The binder covers a stretch of β-strands and neighboring helices, where hydrophobic side chains lie beside glutamines and arginines. This surface belongs to the target, a virulence factor domain-containing protein from Actinomycetota. The binder is a nanobody with three variable loops, CDR1 to CDR3. All structures and outcomes here are model predictions, untested by experiment.

Target sequence: MSRRRTAELVVIWWRDIPAQVNAQLGRERHQIVLPERFQRAIDRAKRKAGITTAAADVAQWRRRSRPLTGDPAEAAAGEARRLEELYDRSRLARIAANGGHDPAGAESPHDTAPAASSPTPPSPEEIP

Starting nanobody: EVQLVESGGGLVQAGGSLRLSCVASGIDLYSYYMAWYRQPPGNERDWVATIKGGRTSYADSVKGRFTVSRDNAKNTLYLQMNSLEPEDTATYYCWDLWDIIWGQGTLVTVSS

Modelled complex:
């Protein structure tokens, strides 16, 4: 059995906010970090969601992958441009104000819906 | 399978220094966003330092004493720890956003 070559295009999300695009074909790796406004939206979403611990923050990151087709660098660049167009400033502001949740996420033209549902915010506090 | 491997931990006296290293086994380390965390005995894992592109940031408890850096030629993330205090005793973990993975950890013990 020969070893299978890894060929995937991955978007890294914090909840429903994309952060970067990773393309891999064998040992060839290409990474495109989305513009700074995406990180600012993530930071705002963390504050709105009340996420204050390292464990809670790290738990929100997700990889969403699909098979890579074509040239890895071109695929990564294309996906990054698509995400920049889909997630304009107004949309990012709305998602960030909603703790990183995008009610319209399932209707993306290039359906990037997660393999699993996005986690809900923690239940209302039950303090003894 | 990709693994992050930390090294450089050990026993050191208060006021001493250590340098931790993190390398990825089997691939080059190309991640834009890497971080160090630590887990003191019996406690939750805490953030220590982040390197994001060319920018670094630090937890207040280590600022001025710890420095995170990256050597792309050696494919290695470093944590230089100076002026160590007993409260710095912990298992130190490297974390990488590319694969959203942790290293296995390296133990640092600071004796008073």
């Amino acid at each position: 059995m020969s070893r299978r070559r890894t060929a995937e295009l991955v978007v890294i999300w914090w909840r429903d906010i994309p952060a970067q695009v990773n393309a891999q074909l064998g040992r060839e790796r290409h990474q495109i970090v989305l513009p700074e406004r995406f990180q600012r939206a993530i930071d705002r979403a963390k504050r709105k969601a009340g996420i204050t611990t390292a464990a809670a923050d790290v738990a929100q990151w997700r990889r969403r992958s699909r098979p890579l087709t074509g040239d890895p660098a071109e695929a990564a660049a294309g996906e990054a441009r698509r995400l920049e167009e889909l997630y304009d400033r107004s949309r990012l502001a709305r998602i960030a104000a909603n703790g990183g949740h995008d009610p319209a996420g399932a209707e993306s033209p290039h359906d990037t819906a997660p393999a699993a549902s996005s986690p809900t915010p923690p239940s209302p506090e039950e303090i003894p | 399978e990709v693994q992050l491997v930390e090294s450089g931990g050990g026993l050191v006296q208060a006021g001493g220094s250590l340098r931790l290293s993190c390398v990825a086994s089997g691939i080059d380390l190309y991640s834009y966003y890497m971080a160090w965390y630590r887990q003191p005995p019996g406690n939750e894992r805490d953030w220590v330092a982040t390197i994001k592109g060319g920018r670094t940031s630090y937890a207040d408890s280590v600022k001025g004493r710890f420095t995170v850096s990256r050597d792309n030629a050696k494919n290695t993330l470093y944590l230089q720890m100076n002026s160590l205090e007993p409260e710095d005793t912990a298992t130190y973990y490297c974390w990488d956003l590319w694969d959203i993975i942790w290293g296995q950890g390296t133990l640092v013990t600071v004796s008073s």

Numbering runs sequentially along each chain, without an antibody scheme. Substitutions are always in the binder, and each trial is compared with the current lead, initially the starting nanobody.

## Trial 1: positions 31 and 97

In Ser31→Asp + Leu97→Lys, the CDR1 serine grazes target Gln31, while the CDR3 leucine rests against target Ile12, Gln20 and Trp61. The variant is far less likely to bind, by the model. No reliable pose emerges, perhaps because lysine brings a charge into a largely hydrophobic patch.

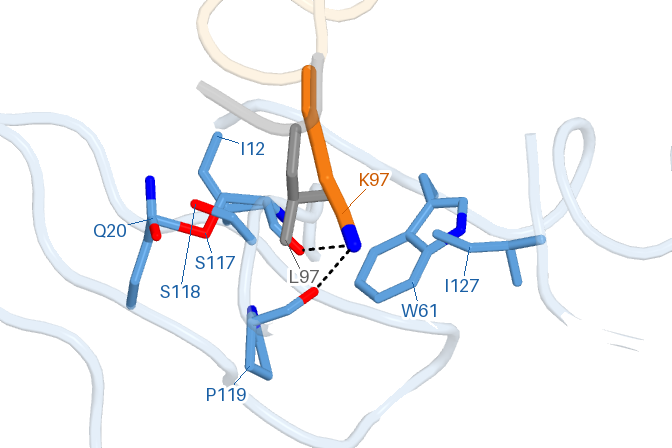
Leu97→Lys near target Ile12, Gln20 and Trp61, with the old side chain gray, the new one orange and target residues blue. Dashes in these pictures mark polar contacts in a single prediction; some don't hold up in repeat predictions, and the text doesn't count them.

## Trial 2: positions 30, 31 and 33

Tyr30→Phe + Ser31→Tyr + Tyr33→Phe alters CDR1, where Tyr30 leans on target Arg29, Ser31 brushes target Gln31 and Tyr33 has no stable partner. The modelled interaction gets much weaker. None of the new rings makes firm contact, and the binder shifts. The cost may lie in CDR3, where Trp98 loses its backbone hydrogen bond to target Asn22 and Asp99 its salt bridge to target Arg63.

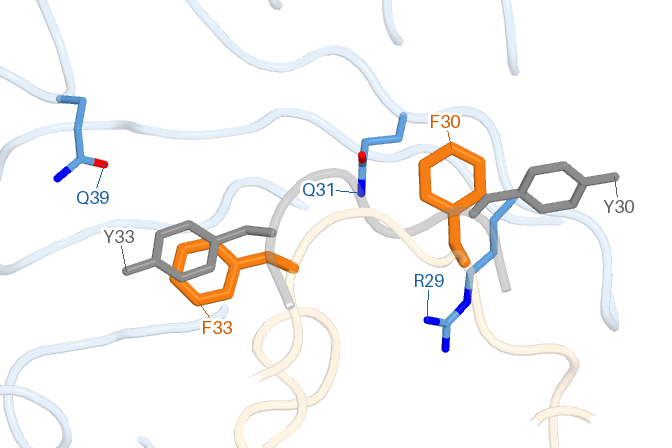
Tyr30→Phe and Tyr33→Phe with target Arg29, Gln31 and Gln39.

## Trial 3: positions 30 and 100

Tyr30→Gly + Ile100→Leu replaces the ring against target Arg29 and a CDR3 side chain touching target Ile12, Trp61, Arg62 and Arg63. The pair is computed to be strongly unfavorable. Leu100 keeps those partners, but Gly30 has none, and binder Tyr32 abandons target Gln31 and Val33 for Arg29. Glycine's flexibility may unsettle CDR1.

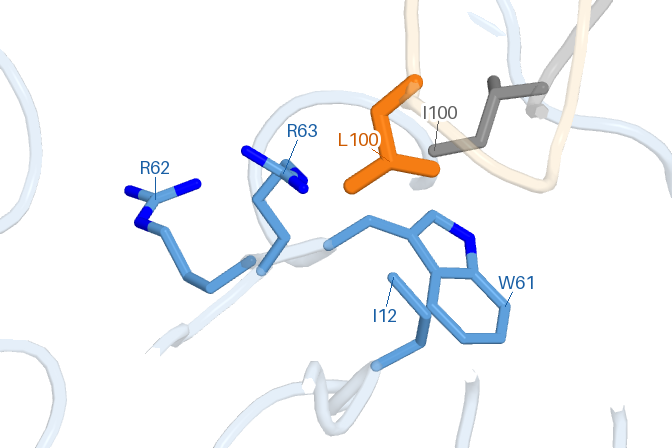
Ile100→Leu with target Ile12, Trp61, Arg62 and Arg63.

## Trial 4: positions 31 and 55

Ser31→Arg + Arg55→Val changes the serine at the edge of target Gln31 and a CDR2 arginine without lasting contacts. Binding becomes far less likely, by the model. Val55 finds no partner, while Arg31 lies near target Arg29. Repulsion between these positive charges plausibly drives the accompanying shift in pose.

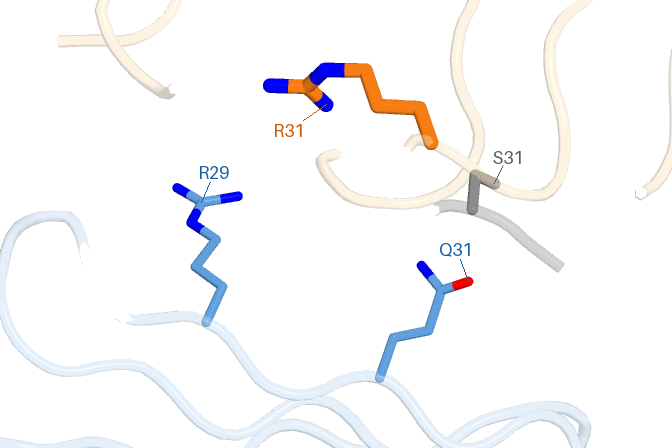
Ser31→Arg with target Arg29 and Gln31.

## Trial 5: positions 31 and 32

In Ser31→Tyr + Tyr32→Phe, the serine skims target Gln31, while Tyr32 makes a backbone hydrogen bond to it and touches target Val33. The modelled interaction gets weaker. Tyr31 takes over the bond, Phe32 moves to target Arg29, and the binder repositions. That seems to cost Leu97 its contact with target Gln20 and Trp98 its bond to target Asn22.

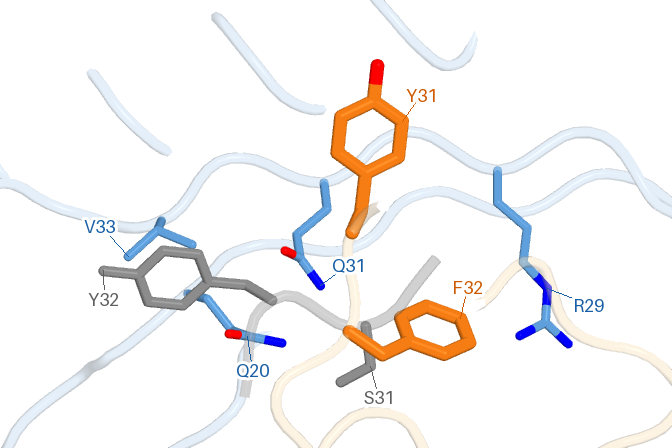
Ser31→Tyr and Tyr32→Phe with target Arg29, Gln31 and Val33.

## Trial 6: positions 28, 32 and 99

Asp28→His + Tyr32→Gln + Asp99→Gln involves, respectively, a faint contact with target Arg29, the contacts with target Gln31 and Val33, and salt bridges to target Arg29 and Arg63. The set is computed to be very unfavorable. His28 and Gln32 make backbone hydrogen bonds, but the pose moves. Neutral Gln99 cannot form salt bridges, a likely contributor.

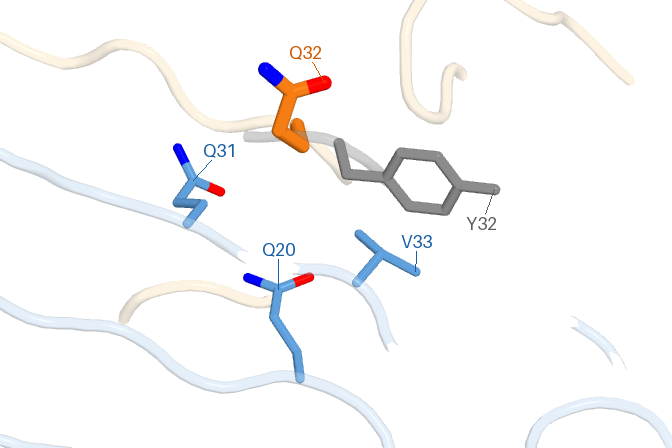
Tyr32→Gln with target Gln20, Gln31 and Val33.

## Trial 7: positions 31 and 100

Ser31→Tyr + Ile100→Tyr enlarges the serine beside target Gln31 and the isoleucine against target Ile12, Trp61, Arg62 and Arg63. By the model, this variant is much less likely to bind. It has no dependable pose. Earlier Tyr31 variants still docked, so suspicion falls on crowding at position 100.

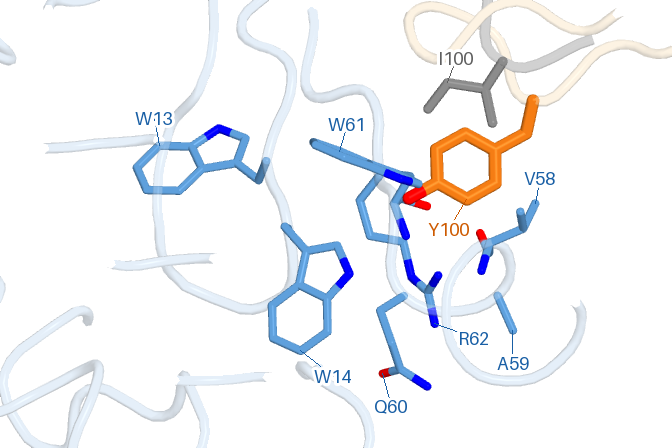
Ile100→Tyr overlaid on the current lead's pose, near target Val58, Trp61 and Arg62.

## Trial 8: positions 52 and 98

In Lys52→Arg + Trp98→Tyr, the CDR2 lysine just reaches target Gln39. The tryptophan contacts target Asn22, Arg29, His30 and Gln31, with a backbone hydrogen bond to Asn22. The modelled interaction gets stronger, making this the current lead.

Arg52 settles against target Gln39. Tyr98 keeps the Asn22 bond and adds others to target Gln24 and the His30 backbone, suggesting that a ring with a hydroxyl suits this polar site. As the pose adjusts, binder Gly26 gains a backbone hydrogen bond to target Arg27, while Asp99 lets go of target Arg63. Either substitution could supply the gain.

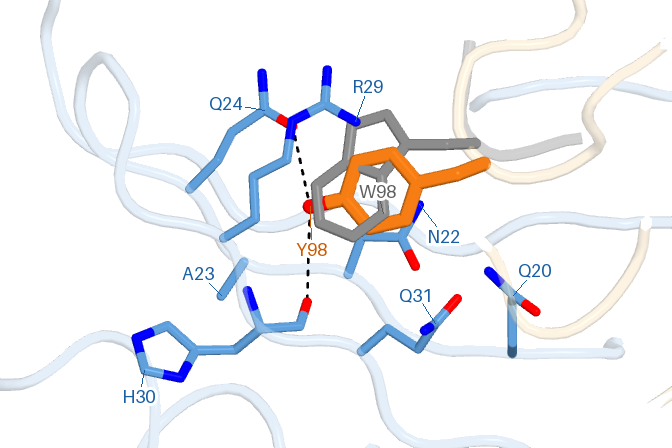
Trp98→Tyr with target Asn22, Gln24, Arg29, His30 and Gln31.

## Trial 9: positions 30, 31 and 98

Tyr30→His + Ser31→Ala + Tyr98→Phe changes two residues now grazing target Gln31, plus the tyrosine bonded to target Asn22, Gln24 and His30. A much weaker modelled interaction results. His30 and Ala31 offer little contact. Phe98 preserves the packing but loses the hydrogen bonds, which points to the missing hydroxyl without isolating it.

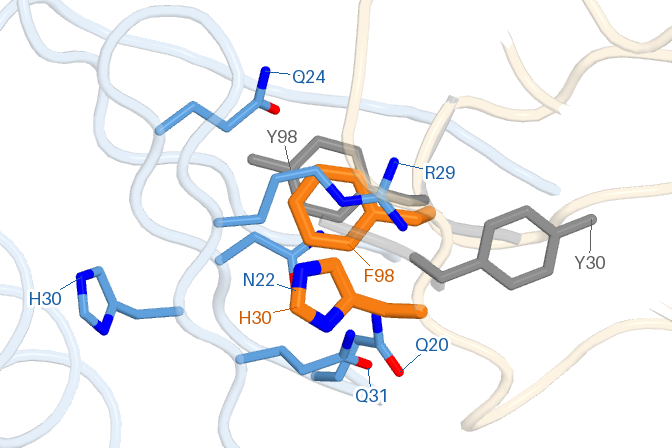
Tyr98→Phe and Tyr30→His, with the old binder overlaid on the new pose, near target Asn22, Gln24 and Gln31.

## Trial 10: positions 26, 30 and 52

Gly26→Leu + Tyr30→Leu + Arg52→Gln affects a backbone bond to target Arg27, a light contact with target Gln31 and packing against target Gln39. The modelled interaction is essentially unchanged, and the current lead stays. Leu30 gains a backbone hydrogen bond to target Gln31, and Asp28 a salt bridge to target Arg27. These may offset Gly26's lost bond, Gln52's disengagement and a broken salt bridge between binder Arg55 and target Glu36.

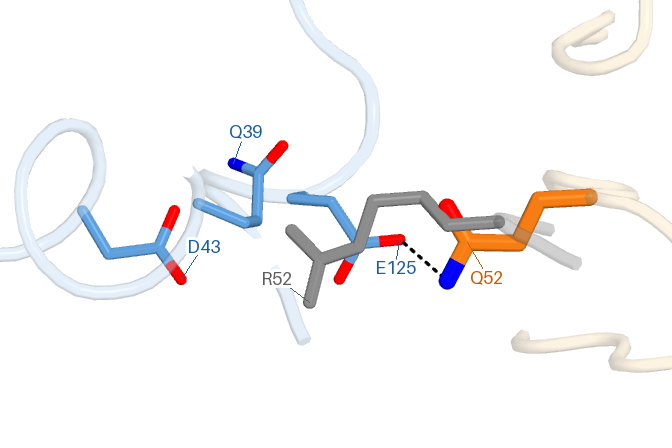
Arg52→Gln with target Gln39 and Asp43.

## Trial 11: positions 31 and 98

Ser31→Val + Tyr98→Arg replaces the serine bordering target Gln31 and the ring bonded to target Asn22, Gln24 and His30. The change is computed to be highly unfavorable. Val31 remains peripheral. Arg98 still touches target Asn22 but loses the hydrogen bonds and probably repels nearby target Arg29.

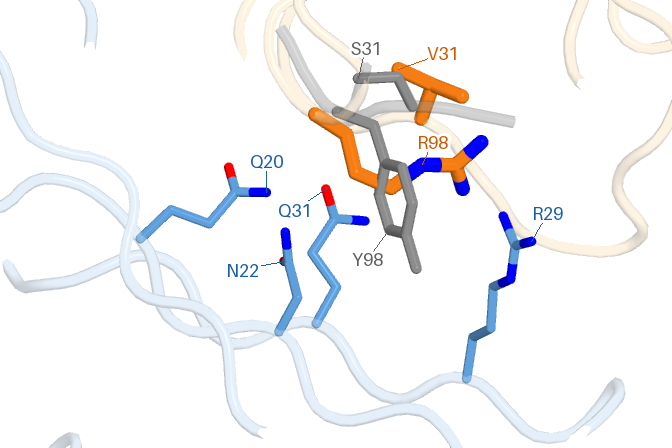
Ser31→Val and Tyr98→Arg, with the old binder overlaid on the new pose, near target Asn22, Arg29 and Gln31.

## Trial 12: positions 26, 33 and 97

In Gly26→Phe + Tyr33→Met + Leu97→Trp, the glycine bonds to target Arg27, the tyrosine brushes target Gln39 and Trp61, and the leucine contacts target Ile12 and Trp61. The model makes binding far less likely. Without a credible pose the cause is uncertain, though tryptophan may overfill the leucine's site.

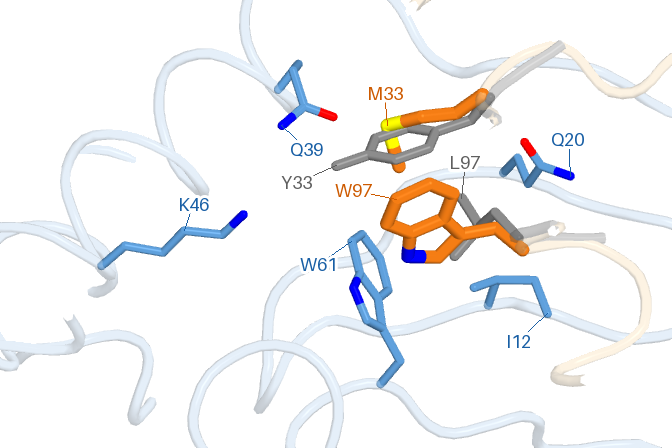
Leu97→Trp and Tyr33→Met overlaid on the current lead's pose, near target Ile12, Gln39 and Trp61.

## Trial 13: positions 27, 98 and 99

Ile27→Tyr + Tyr98→His + Asp99→Trp changes three neighbors of target Arg29: the first two rest against it and the aspartate pairs with its charge. The modelled interaction weakens sharply. His98 hydrogen-bonds to target Asn22 and Arg63 but no longer to Gln24 or His30, while Tyr27 and Trp99 make only glancing contacts. Losing the salt bridge probably adds to the damage.

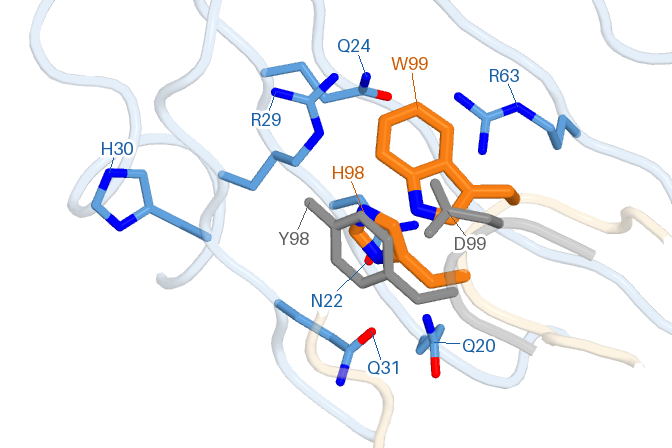
Tyr98→His and Asp99→Trp with target Asn22, Gln24, Arg29 and Arg63.

## Trial 14: positions 27, 98 and 99

Ile27→Leu + Tyr98→Asp + Asp99→Leu revisits the same two packing contacts and salt bridge around target Arg29. This combination is computed to be markedly unfavorable. Leu27 holds its contact, but the pose shifts, Asp98 bonds to target Gln20 and Arg63, and Leu99 hardly engages. Moving the acid along by one position apparently replaces neither the ring nor the salt bridge.

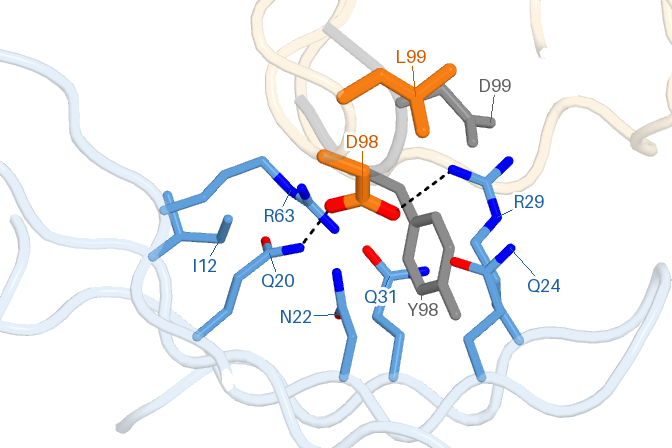
Tyr98→Asp and Asp99→Leu with target Gln20, Arg29 and Arg63.

## Trial 15: positions 29, 32 and 54

In Leu29→Asp + Tyr32→Asp + Gly54→Ser, only the tyrosine has stable contacts, a backbone bond to target Gln31 and packing on target Val33. The variant is more likely to bind, by the model, and becomes the current lead.

Asp32 keeps the bond and lies against target Gln31, Asp29 grazes target Arg29, and Ser54 has no partner. Nearby, Asp28 gains a salt bridge to target Arg27, and Tyr33 a hydrogen bond to target Gln39. A more acidic CDR1 may complement the target's arginines, though no single substitution can be credited.

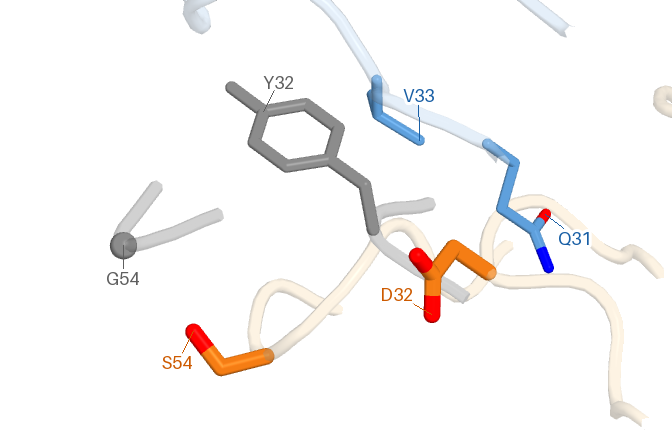
Tyr32→Asp and Gly54→Ser with target Gln31 and Val33.

## Trial 16: positions 30, 53 and 57

Tyr30→Ser + Gly53→Pro + Ser57→Thr alters a residue whose backbone now bonds to target Gln31 and two CDR2 residues lacking steady contacts. The modelled interaction strengthens, and all three enter the current lead.

Ser30 keeps the backbone bond, which needs no ring. Pro53 meets target Val33, Thr57 stays uninvolved, and binder Ser54 gains a hydrogen bond to target Glu36. Proline may both supply a hydrophobic contact and stiffen CDR2 in a useful shape.

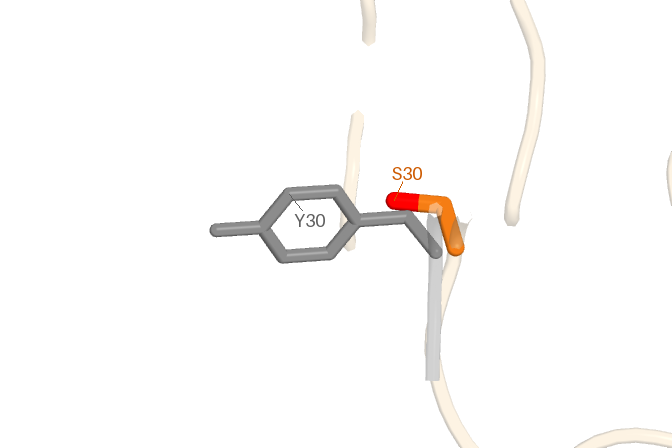
Tyr30→Ser, with no target residue close enough to be drawn.

## Trial 17: positions 31 and 100

Ser31→Leu + Ile100→Trp enlarges the serine skirting target Gln31 and the isoleucine against target Trp61, Arg62 and Arg63. Binding is much less likely, by the model. No trustworthy pose appears, as with Tyr100, again suggesting limited room at position 100.

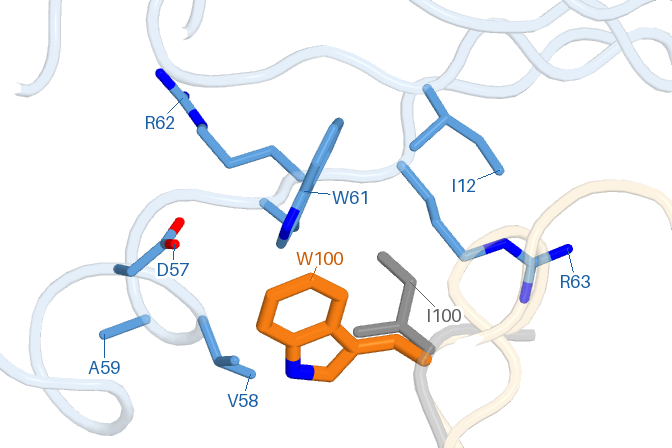
Ile100→Trp overlaid on the current lead's pose, near target Ile12, Trp61, Arg62 and Arg63.

## What this target wants

The best design comes from trial 16 and carries the substitutions of trials 8, 15 and 16. Its interface is confidently modelled, and it is predicted to be far more likely to bind than the start.

Final nanobody: EVQLVESGGGLVQAGGSLRLSCVASGIDDSSDYMAWYRQPPGNERDWVATIRPSRTTYADSVKGRFTVSRDNAKNTLYLQMNSLEPEDTATYYCWDLYDIIWGQGTLVTVSS

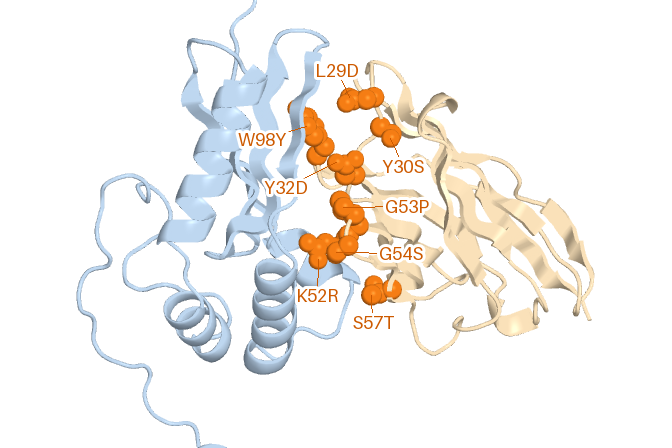
The final complex, with the target pale blue, the binder pale orange and side chains that differ from the start as orange spheres.

The predictions favor a hydrophobic core with polar contacts around it. Binder Tyr37, Trp95 and Trp102, never varied here, cover target Val58 and its neighbors. Positions 97 and 100, against target Trp61, appear to need medium-sized aliphatic side chains. Position 98 favors tyrosine, which combines packing with hydrogen bonds to target Asn22 and Gln24.

Acids at binder positions 28 and 99 pair with target Arg27 and Arg29. Small polar residues suffice at 30 and 32, whose backbones bond to target Gln31, while Tyr33 reaches target Gln39. In CDR2, Pro53 covers target Val33, and Arg52, Ser54 and Arg55 gather around acidic target Glu36.

The predictions argue against positive charge near target Arg29, lysine at 97, large rings at 97 or 100, and removing the acid at 99. Every variant replacing binder Ser31 also fares worse, which its slight contact does not explain. Because substitutions always come in groups, each of these preferences remains an inference.